User: A tryptophan just after two consecutive prolines marks this site on a NifB/NifX family molybdenum-iron cluster-binding protein from Psychromonas.

The target is: MTLETQQLQIAFVSTDGLTVDGHFGSCEQFDIYTVDAQSYQKIGVREAKSGRGIEKNAIRAEIISDCHLMFCASIGGPAAARVIRTGIHPMKCKPLNNVYPTIEEQLQQLQQRIHSESLPPWLAKLTGQTETLSSRFDALA

The starting minibinder, 63 residues long, is: SRRELLERIDRFFFRLFRRIYDLFEEEGGLDADDDNDDVPKTPTDALYQRALRARKFFFWVLN

Folding the sequences together gives this model.
């Protein structure tokens, strides 16, 4: 049995670096984390270039193209299509009683799923694999 | 088995997302600026938003 690395890289769209409350198309930054069964760590903050004209969503998707998931409060269909095409899965978080979930809550939930081996199949296949969501997306033609 | 069923549903969603991407491409809508929240602008946009919610619900809420 090959020991599989169960580490995920996650982009969060946040206005305060703590809560998942941002819109993909207008956010100023992406907060980047890694998470595995033992820990999660912030590995950086990336400026979300505003972009002008036609390529804004593609530029933003490229900035986070090394991530497996992106958590946000909102994203439009065209932007989501670009993000998914790049190989990133967007996860929209809805507020509960007008309270947005925190980055830490999402990381803890992912960590629990990694630990219990209950990640969705499409996500579990991506950890430590050469296949990407982008290549899988293209193969379905 | 449960694992096999989940993998079939996963393939269904990937095919759906690919089809919707192709529709956006045909419509010229991939570069639309969506500064608005989740309000869909076209039927294709509405379909994509529903597909995203359904996949999240199925894999994260029910599982």
């Amino acid at each position: 049995m090959t020991l599989e690395t169960q580490q995920l890289q996650i982009a969060f769209v946040s206005t305060d670096g703590l809560t998942v409350d941002g819109h993909f198309g207008s956010c100023e930054q992406f907060d980047i984390y890694t998470v595995d069964a033992q820990s999660y760590q912030k590995i950086g903050v990336r400026e979300a270039k505003s972009g002008r004209g036609i390529e804004k969503n593609a530029i933003r998707a490229e900035i986070i193209s090394d991530c497996h998931l992106m958590f946000c409060a909102s994203i439009g269909g065209p932007a989501a299509a670009r993000v998914i095409r790049t190989g990133i899965h967007p996860m929209k978080c809805k507020p509960l009683n007008n309270v947005y979930p925190t980055i830490e809550e999402q990381l803890q939930q992912l960590q629990q799923r990694i630990h219990s081996e209950s990640l969705p199949p499409w996500l579990a296949k991506l950890t430590g694999q050469t296949e990407t969501l982008s290549s899988r997306f293209d193969a379905l033609a | 088995s449960r694992r096999e069923l989940l993998e079939r549903i996963d393939r269904f969603f990937f095919r759906l997302f690919r089809r919707i991407y192709d529709l956006f491409e045909e419509e010229g809508g991939l570069d639309a600026d969506d500064d608005n929240d989740d309000v869909p602008k076209t039927p294709t946009d509405a379909l994509y938003q529903r597909a995203l919610r359904a996949r999240k619900f199925f894999f994260w809420v029910l599982n």

How are edits to the binder judged?

Reply: Each variant is compared with the template, the best design so far. Every effect comes from comparing predicted interfaces, so structures and outcomes alike are computed, not measured.

User: The binder's Phe24 rests on target Gly77, Pro78 and Ala81, while its Phe58 has no steady partner. Would changing both phenylalanines to tyrosine likely compromise the hold on the target?

Reply: Unlikely; the predicted hold tightens greatly, and this variant becomes the template. Tyr24 keeps the same partners, and Tyr58 reaches target Pro120. That added packing may help, but this variant cannot separate the two edits.

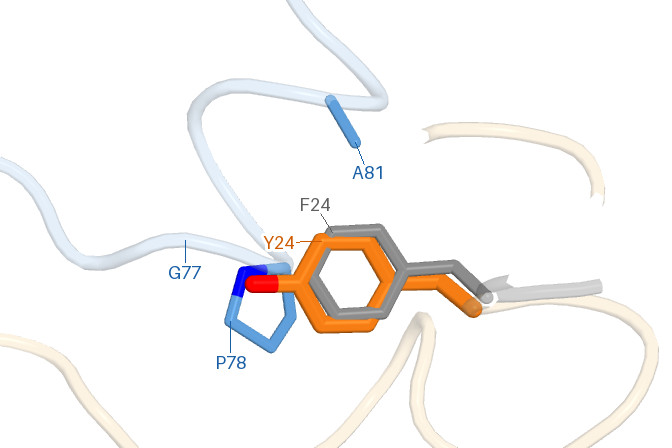
Phenylalanine 24 to tyrosine beside target Gly77, Pro78 and Ala81, with the old side chain gray, the new one orange and target residues blue. Only one of the repeated predictions is pictured each time, with dashes for its possible hydrogen bonds; some don't hold up in repeat predictions, and the text doesn't count them.

User: Binder Phe59 nestles among target Leu69, Met91, Leu110, Leu119, Pro120 and Leu123. Is complex formation favoured or disfavoured by phenylalanine 59 to tryptophan?

Reply: Strongly disfavoured, in the prediction. Tryptophan adds target His89 and Trp122 but loses Leu110. The larger ring probably fits this hydrophobic pocket poorly.

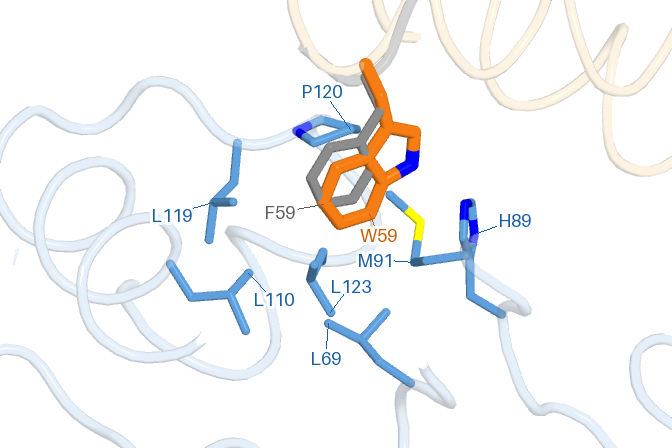
Phenylalanine 59 to tryptophan among target Leu69, Met91, Leu110 and Leu123.

User: Leu6, in the binder's first helix, lies against target Pro121. Your verdict on leucine 6 to lysine: a help, a hindrance, or neither?

Reply: A predicted hindrance. Lysine still meets Pro121, but a charged side chain presumably suits that nonpolar ring less well.

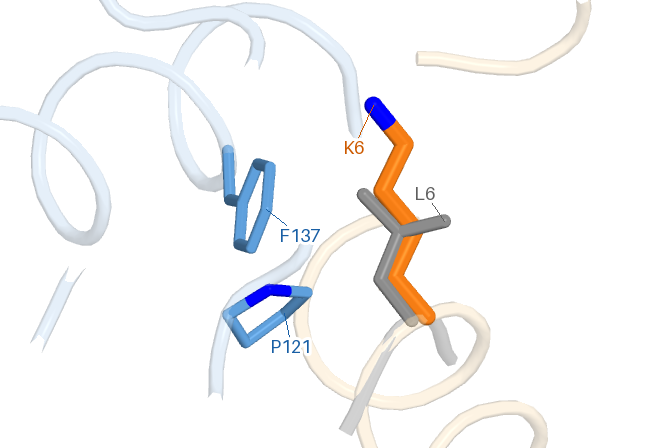
Leucine 6 to lysine, with target Pro121 and Phe137.

User: Asp31, in the binder's loop, touches target Ile54 and forms a salt bridge with Arg82. Would aspartate 31 to glycine compromise the hold?

Reply: Unlikely; the modelled hold stays about the same. Glycine only grazes target Gly53 and Ile54, so the lost salt bridge seems dispensable.

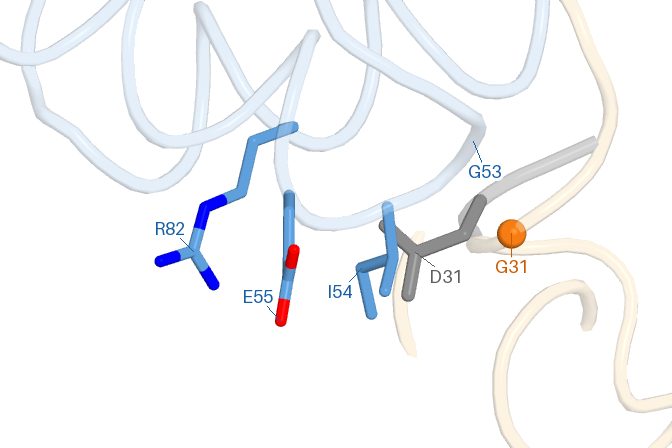
Aspartate 31 to glycine near target Gly53, Ile54 and Arg82.

User: Lys56, in the binder's second helix, hydrogen-bonds to the backbone of target Lys92. Is the complex favoured or disfavoured by lysine 56 to aspartate?

Reply: Disfavoured, as computed. Aspartate touches target Met91 but loses the hydrogen bond, plausibly because its side chain cannot donate one.

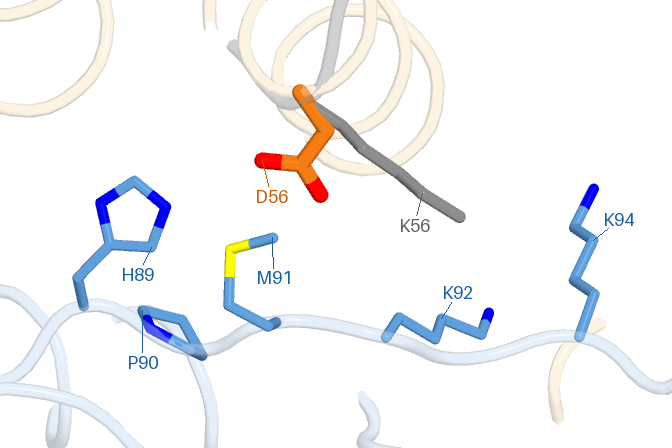
Lysine 56 to aspartate beside target Met91 and Lys92.

User: Binder Asp10 contacts target Pro121 and Trp122, bonding to the latter's backbone, and binder Tyr58 covers target Pro120. Do aspartate 10 to glutamate and tyrosine 58 to phenylalanine together help, hinder, or neither?

Reply: They hinder predicted binding. Glu10 keeps the hydrogen bond but leaves Pro121, and Phe58 has no lasting contact. Either loss along the proline pair could be responsible.

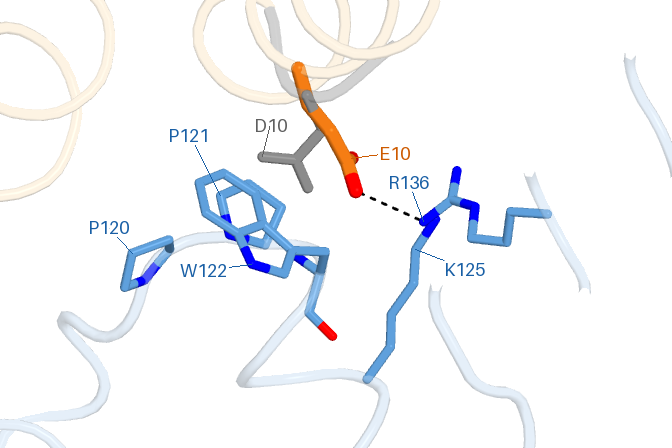
Aspartate 10 to glutamate near target Pro121 and Trp122.

User: Would tyrosine 58 to leucine alone, at that same contact with target Pro120, compromise the hold?

Reply: Yes, severely, the prediction says. Leucine finds no steady partner, and binder Asp10 loses its bond to target Trp122. Tyrosine's reach probably helps seat this whole end of the interface.

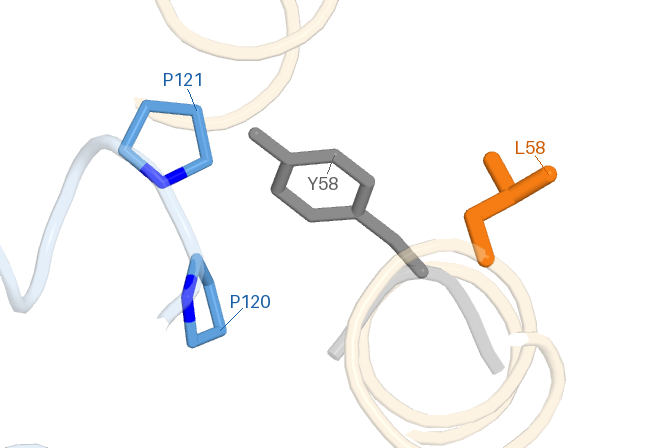
Tyrosine 58 to leucine, with target Pro120 and Pro121.

User: Binder Phe14 meets target Trp122, Phe137 and Leu140, while binder Tyr24 lies on target Gly77, Pro78 and Ala81. Is the complex favoured or disfavoured by phenylalanine 14 to tryptophan with tyrosine 24 to histidine?

Reply: Disfavoured, as modelled. Trp14 adds target Ile84, and His24 lets go of Ala81. This variant alone cannot assign the cost to either edit.

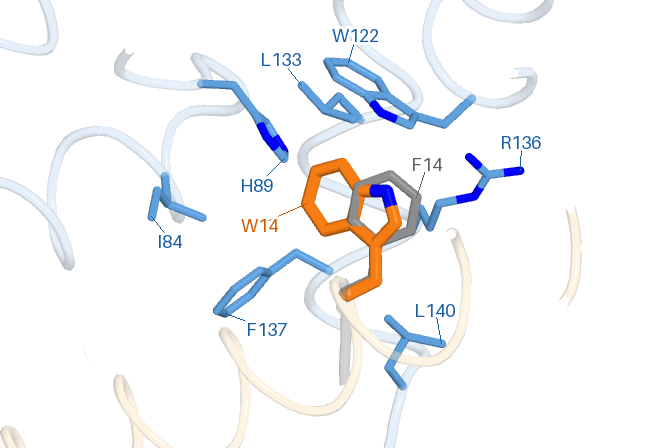
Phenylalanine 14 to tryptophan among target Ile84, Trp122, Phe137 and Leu140.

User: What is your verdict on tyrosine 24 to serine, over that same target patch of Gly77, Pro78 and Ala81?

Reply: Neither help nor hindrance, really, for predicted binding. Serine makes no consistent contact, which suggests that the ring's packing here contributes little.

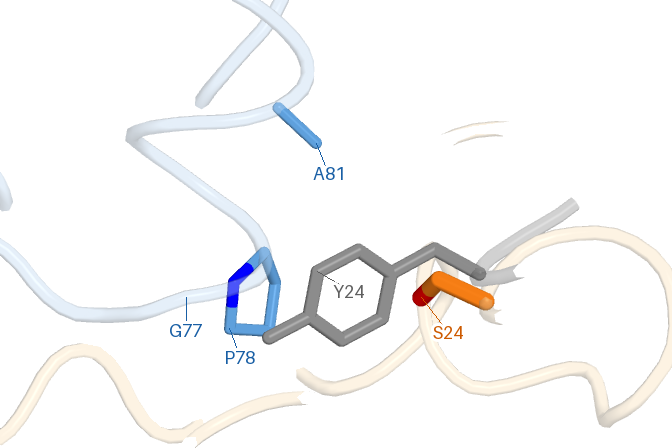
Tyrosine 24 to serine, with target Gly77, Pro78 and Ala81.

User: Asp38, in the binder's loop, forms a salt bridge with target Lys92. Would aspartate 38 to arginine compromise the hold?

Reply: Unlikely; the expected hold barely changes. The bridge disappears, but binder Asp37 gains contacts with target Ser74 and Ile75, so the loop may compensate.

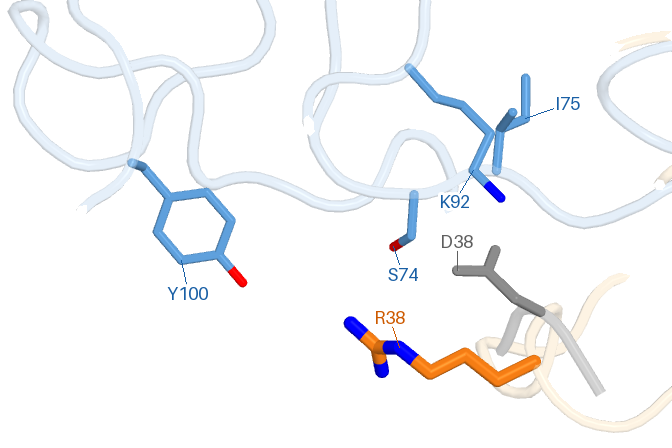
Aspartate 38 to arginine, with target Ser74, Ile75 and Lys92.

User: The binder's terminal Asn63 leans on target Leu119 and Pro120. Is complex formation favoured or disfavoured by asparagine 63 to isoleucine?

Reply: Disfavoured, by prediction. Isoleucine adds target Ser118, but binder Phe59 loses target Leu69 and Leu119. The branched side chain may disturb the packing of that nearby pocket.

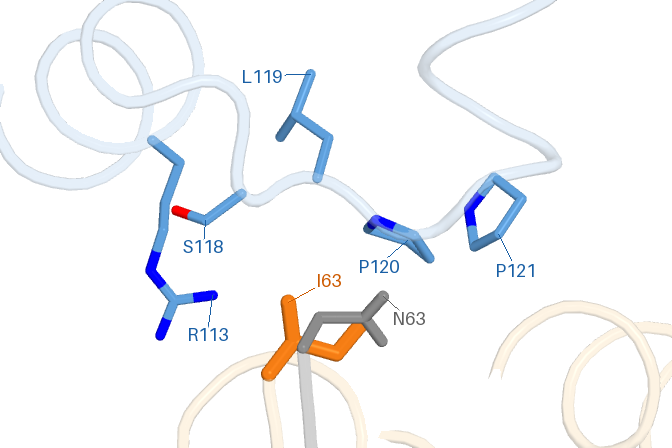
Asparagine 63 to isoleucine beside target Ser118, Leu119 and Pro120.

User: Binder Leu6 and Tyr58 sit on target Pro121 and Pro120 respectively. Are leucine 6 to valine and tyrosine 58 to glutamine together a help, a hindrance, or neither?

Reply: A large predicted hindrance. Val6 retains Pro121, while Gln58 leaves Pro120 and only brushes target Trp122. That echoes leucine at position 58, although valine may share the blame.

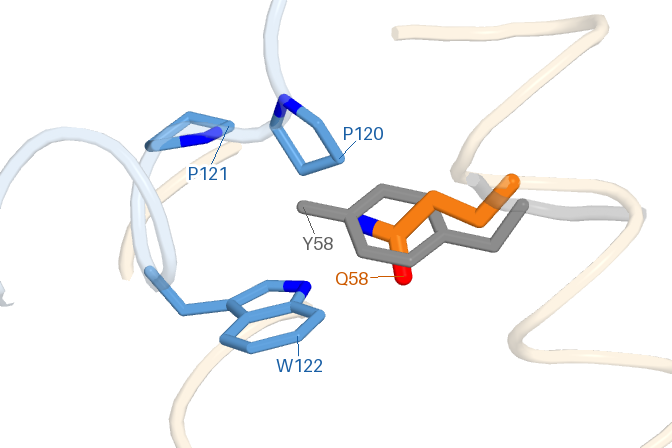
Tyrosine 58 to glutamine, with target Pro120, Pro121 and Trp122.

User: Asn36, in the binder's loop, just skims target His23 and Ser74. Would asparagine 36 to leucine compromise the hold?

Reply: Unlikely; the computed hold is much the same. Leucine only grazes His23, and probably has too little surface within reach to benefit from being hydrophobic.

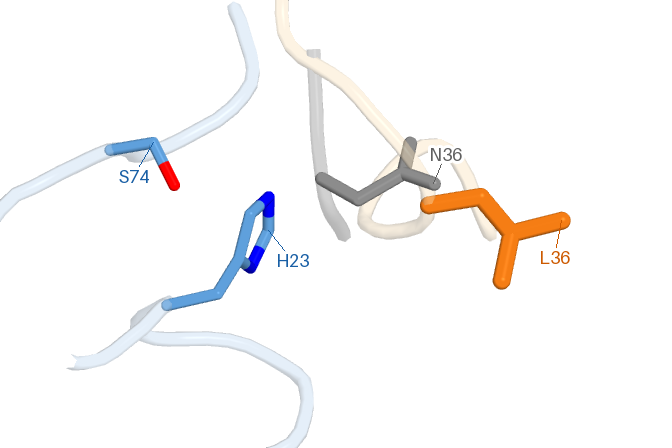
Asparagine 36 to leucine near target His23 and Ser74.

User: Returning to binder Phe14, against target Trp122, Phe137 and Leu140, is the complex favoured or disfavoured by phenylalanine 14 to tryptophan alone?

Reply: Neither; predicted formation is essentially unaffected. Tryptophan keeps those partners and adds target Ile84, so either ring seems to fit. The earlier paired loss therefore points to binder His24 or the combination, though with serine tolerated there, the contacts do not explain it.

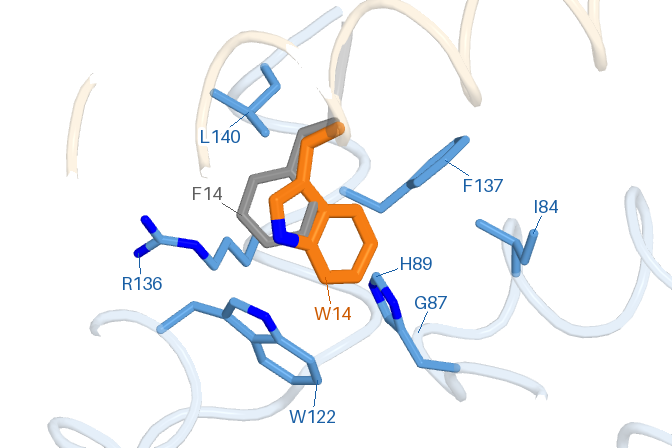
Phenylalanine 14 to tryptophan, with target Ile84, Trp122, Phe137 and Leu140.

User: Leu52, in the binder's second helix, scarcely reaches target Ile84, Pro90 and Lys92. Your verdict on leucine 52 to methionine?

Reply: A help to predicted binding, and this variant becomes the template. Methionine settles against Pro90 and Lys92, probably because its longer, flexible chain spans a gap that leucine leaves.

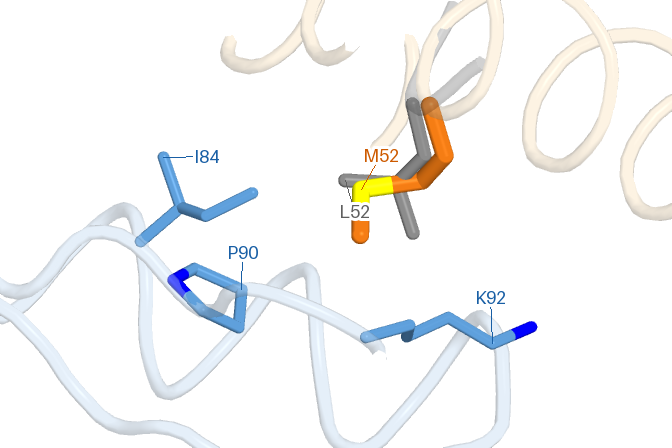
Leucine 52 to methionine beside target Ile84, Pro90 and Lys92.

User: Binder Lys56 still bonds to the backbone of target Lys92. Would lysine 56 to glutamine compromise the hold?

Reply: Unlikely; the modelled hold stays level, and the template keeps lysine. Glutamine preserves the bond and lies against target Met91 and Lys92. Taken with aspartate's result, this suggests that a hydrogen-bond donor matters more than positive charge.

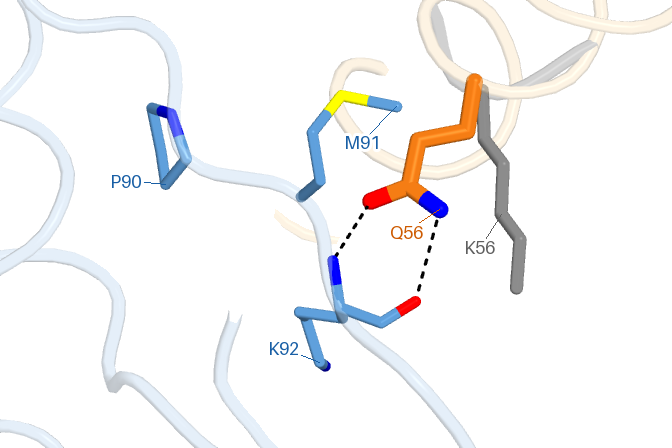
Lysine 56 to glutamine beside target Pro90, Met91 and Lys92.

User: Binder Tyr48 bonds to the backbone of target Ile75 and covers Gly76, Gly77 and Ala80. Is the complex favoured or disfavoured by tyrosine 48 to glutamine?

Reply: Favoured, in the prediction, making this the template. Glutamine touches Gly77 and bonds to its backbone, while binder Met52 now reaches Ala80. A slimmer polar side chain may suit this glycine-rich stretch and leave methionine more room.

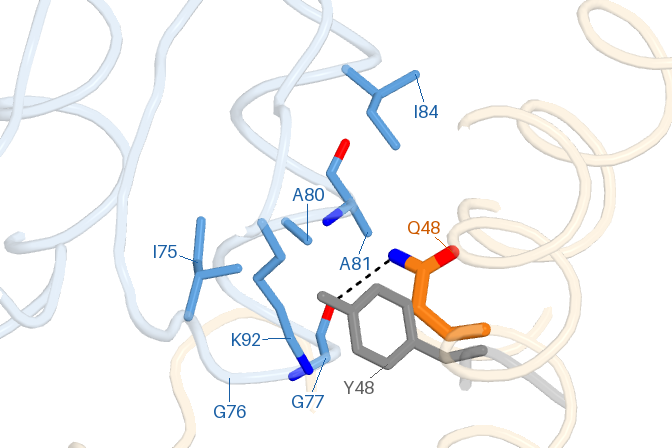
Tyrosine 48 to glutamine near target Ile75, Gly76, Gly77 and Ala80.

User: With binder Gln48 bonded to target Gly77, is glutamine 48 to histidine a help, a hindrance, or neither?

Reply: A hindrance, as computed. Histidine keeps the bond and spreads onto target Ala80 and Ala81, while binder Met52 loses Ala80. Like tyrosine, its ring may compete with methionine for space.

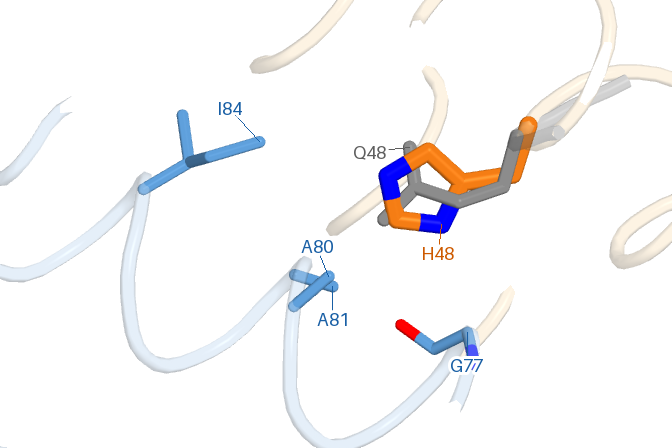
Glutamine 48 to histidine near target Gly77, Ala80 and Ala81.

User: Which design ranks best overall?

Reply: The one carrying phenylalanine 24 to tyrosine, tyrosine 48 to glutamine, leucine 52 to methionine and phenylalanine 58 to tyrosine. Its predicted binding is far better than the start's, and its interface is modelled with confidence.

Its sequence is: SRRELLERIDRFFFRLFRRIYDLYEEEGGLDADDDNDDVPKTPTDALQQRAMRARKFYFWVLN

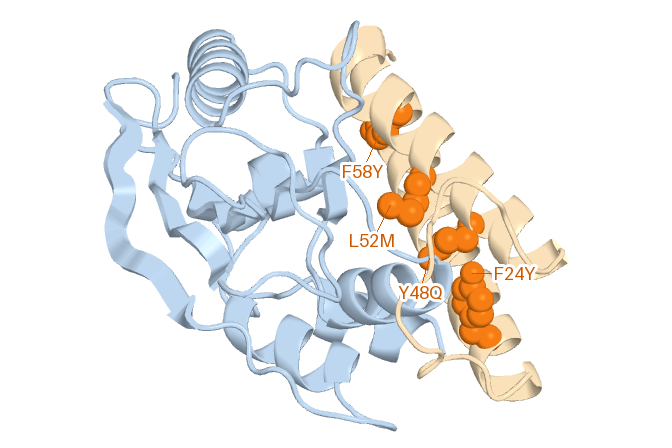
The whole final complex, with the target pale blue, the binder pale orange and side chains that differ from the start as orange spheres.

User: What does this target want from a binder?

Reply: The predictions favour close packing around the target's Pro120, Pro121 and Trp122. On the binder, that means tyrosine at 58, phenylalanine at 59 in the neighbouring hydrophobic pocket, leucine at 6, and either phenylalanine or tryptophan at 14. Along the second helix, they favour slim, polar glutamine at 48, flexible methionine at 52 and a hydrogen-bond donor at 56. Loop positions 31, 36 and 38 tolerate the edits tried, even when a salt bridge goes.

The predictions argue most strongly against leucine at 58 and tryptophan at 59, and also against lysine at 6, a tyrosine or histidine ring at 48, aspartate at 56 and isoleucine at 63.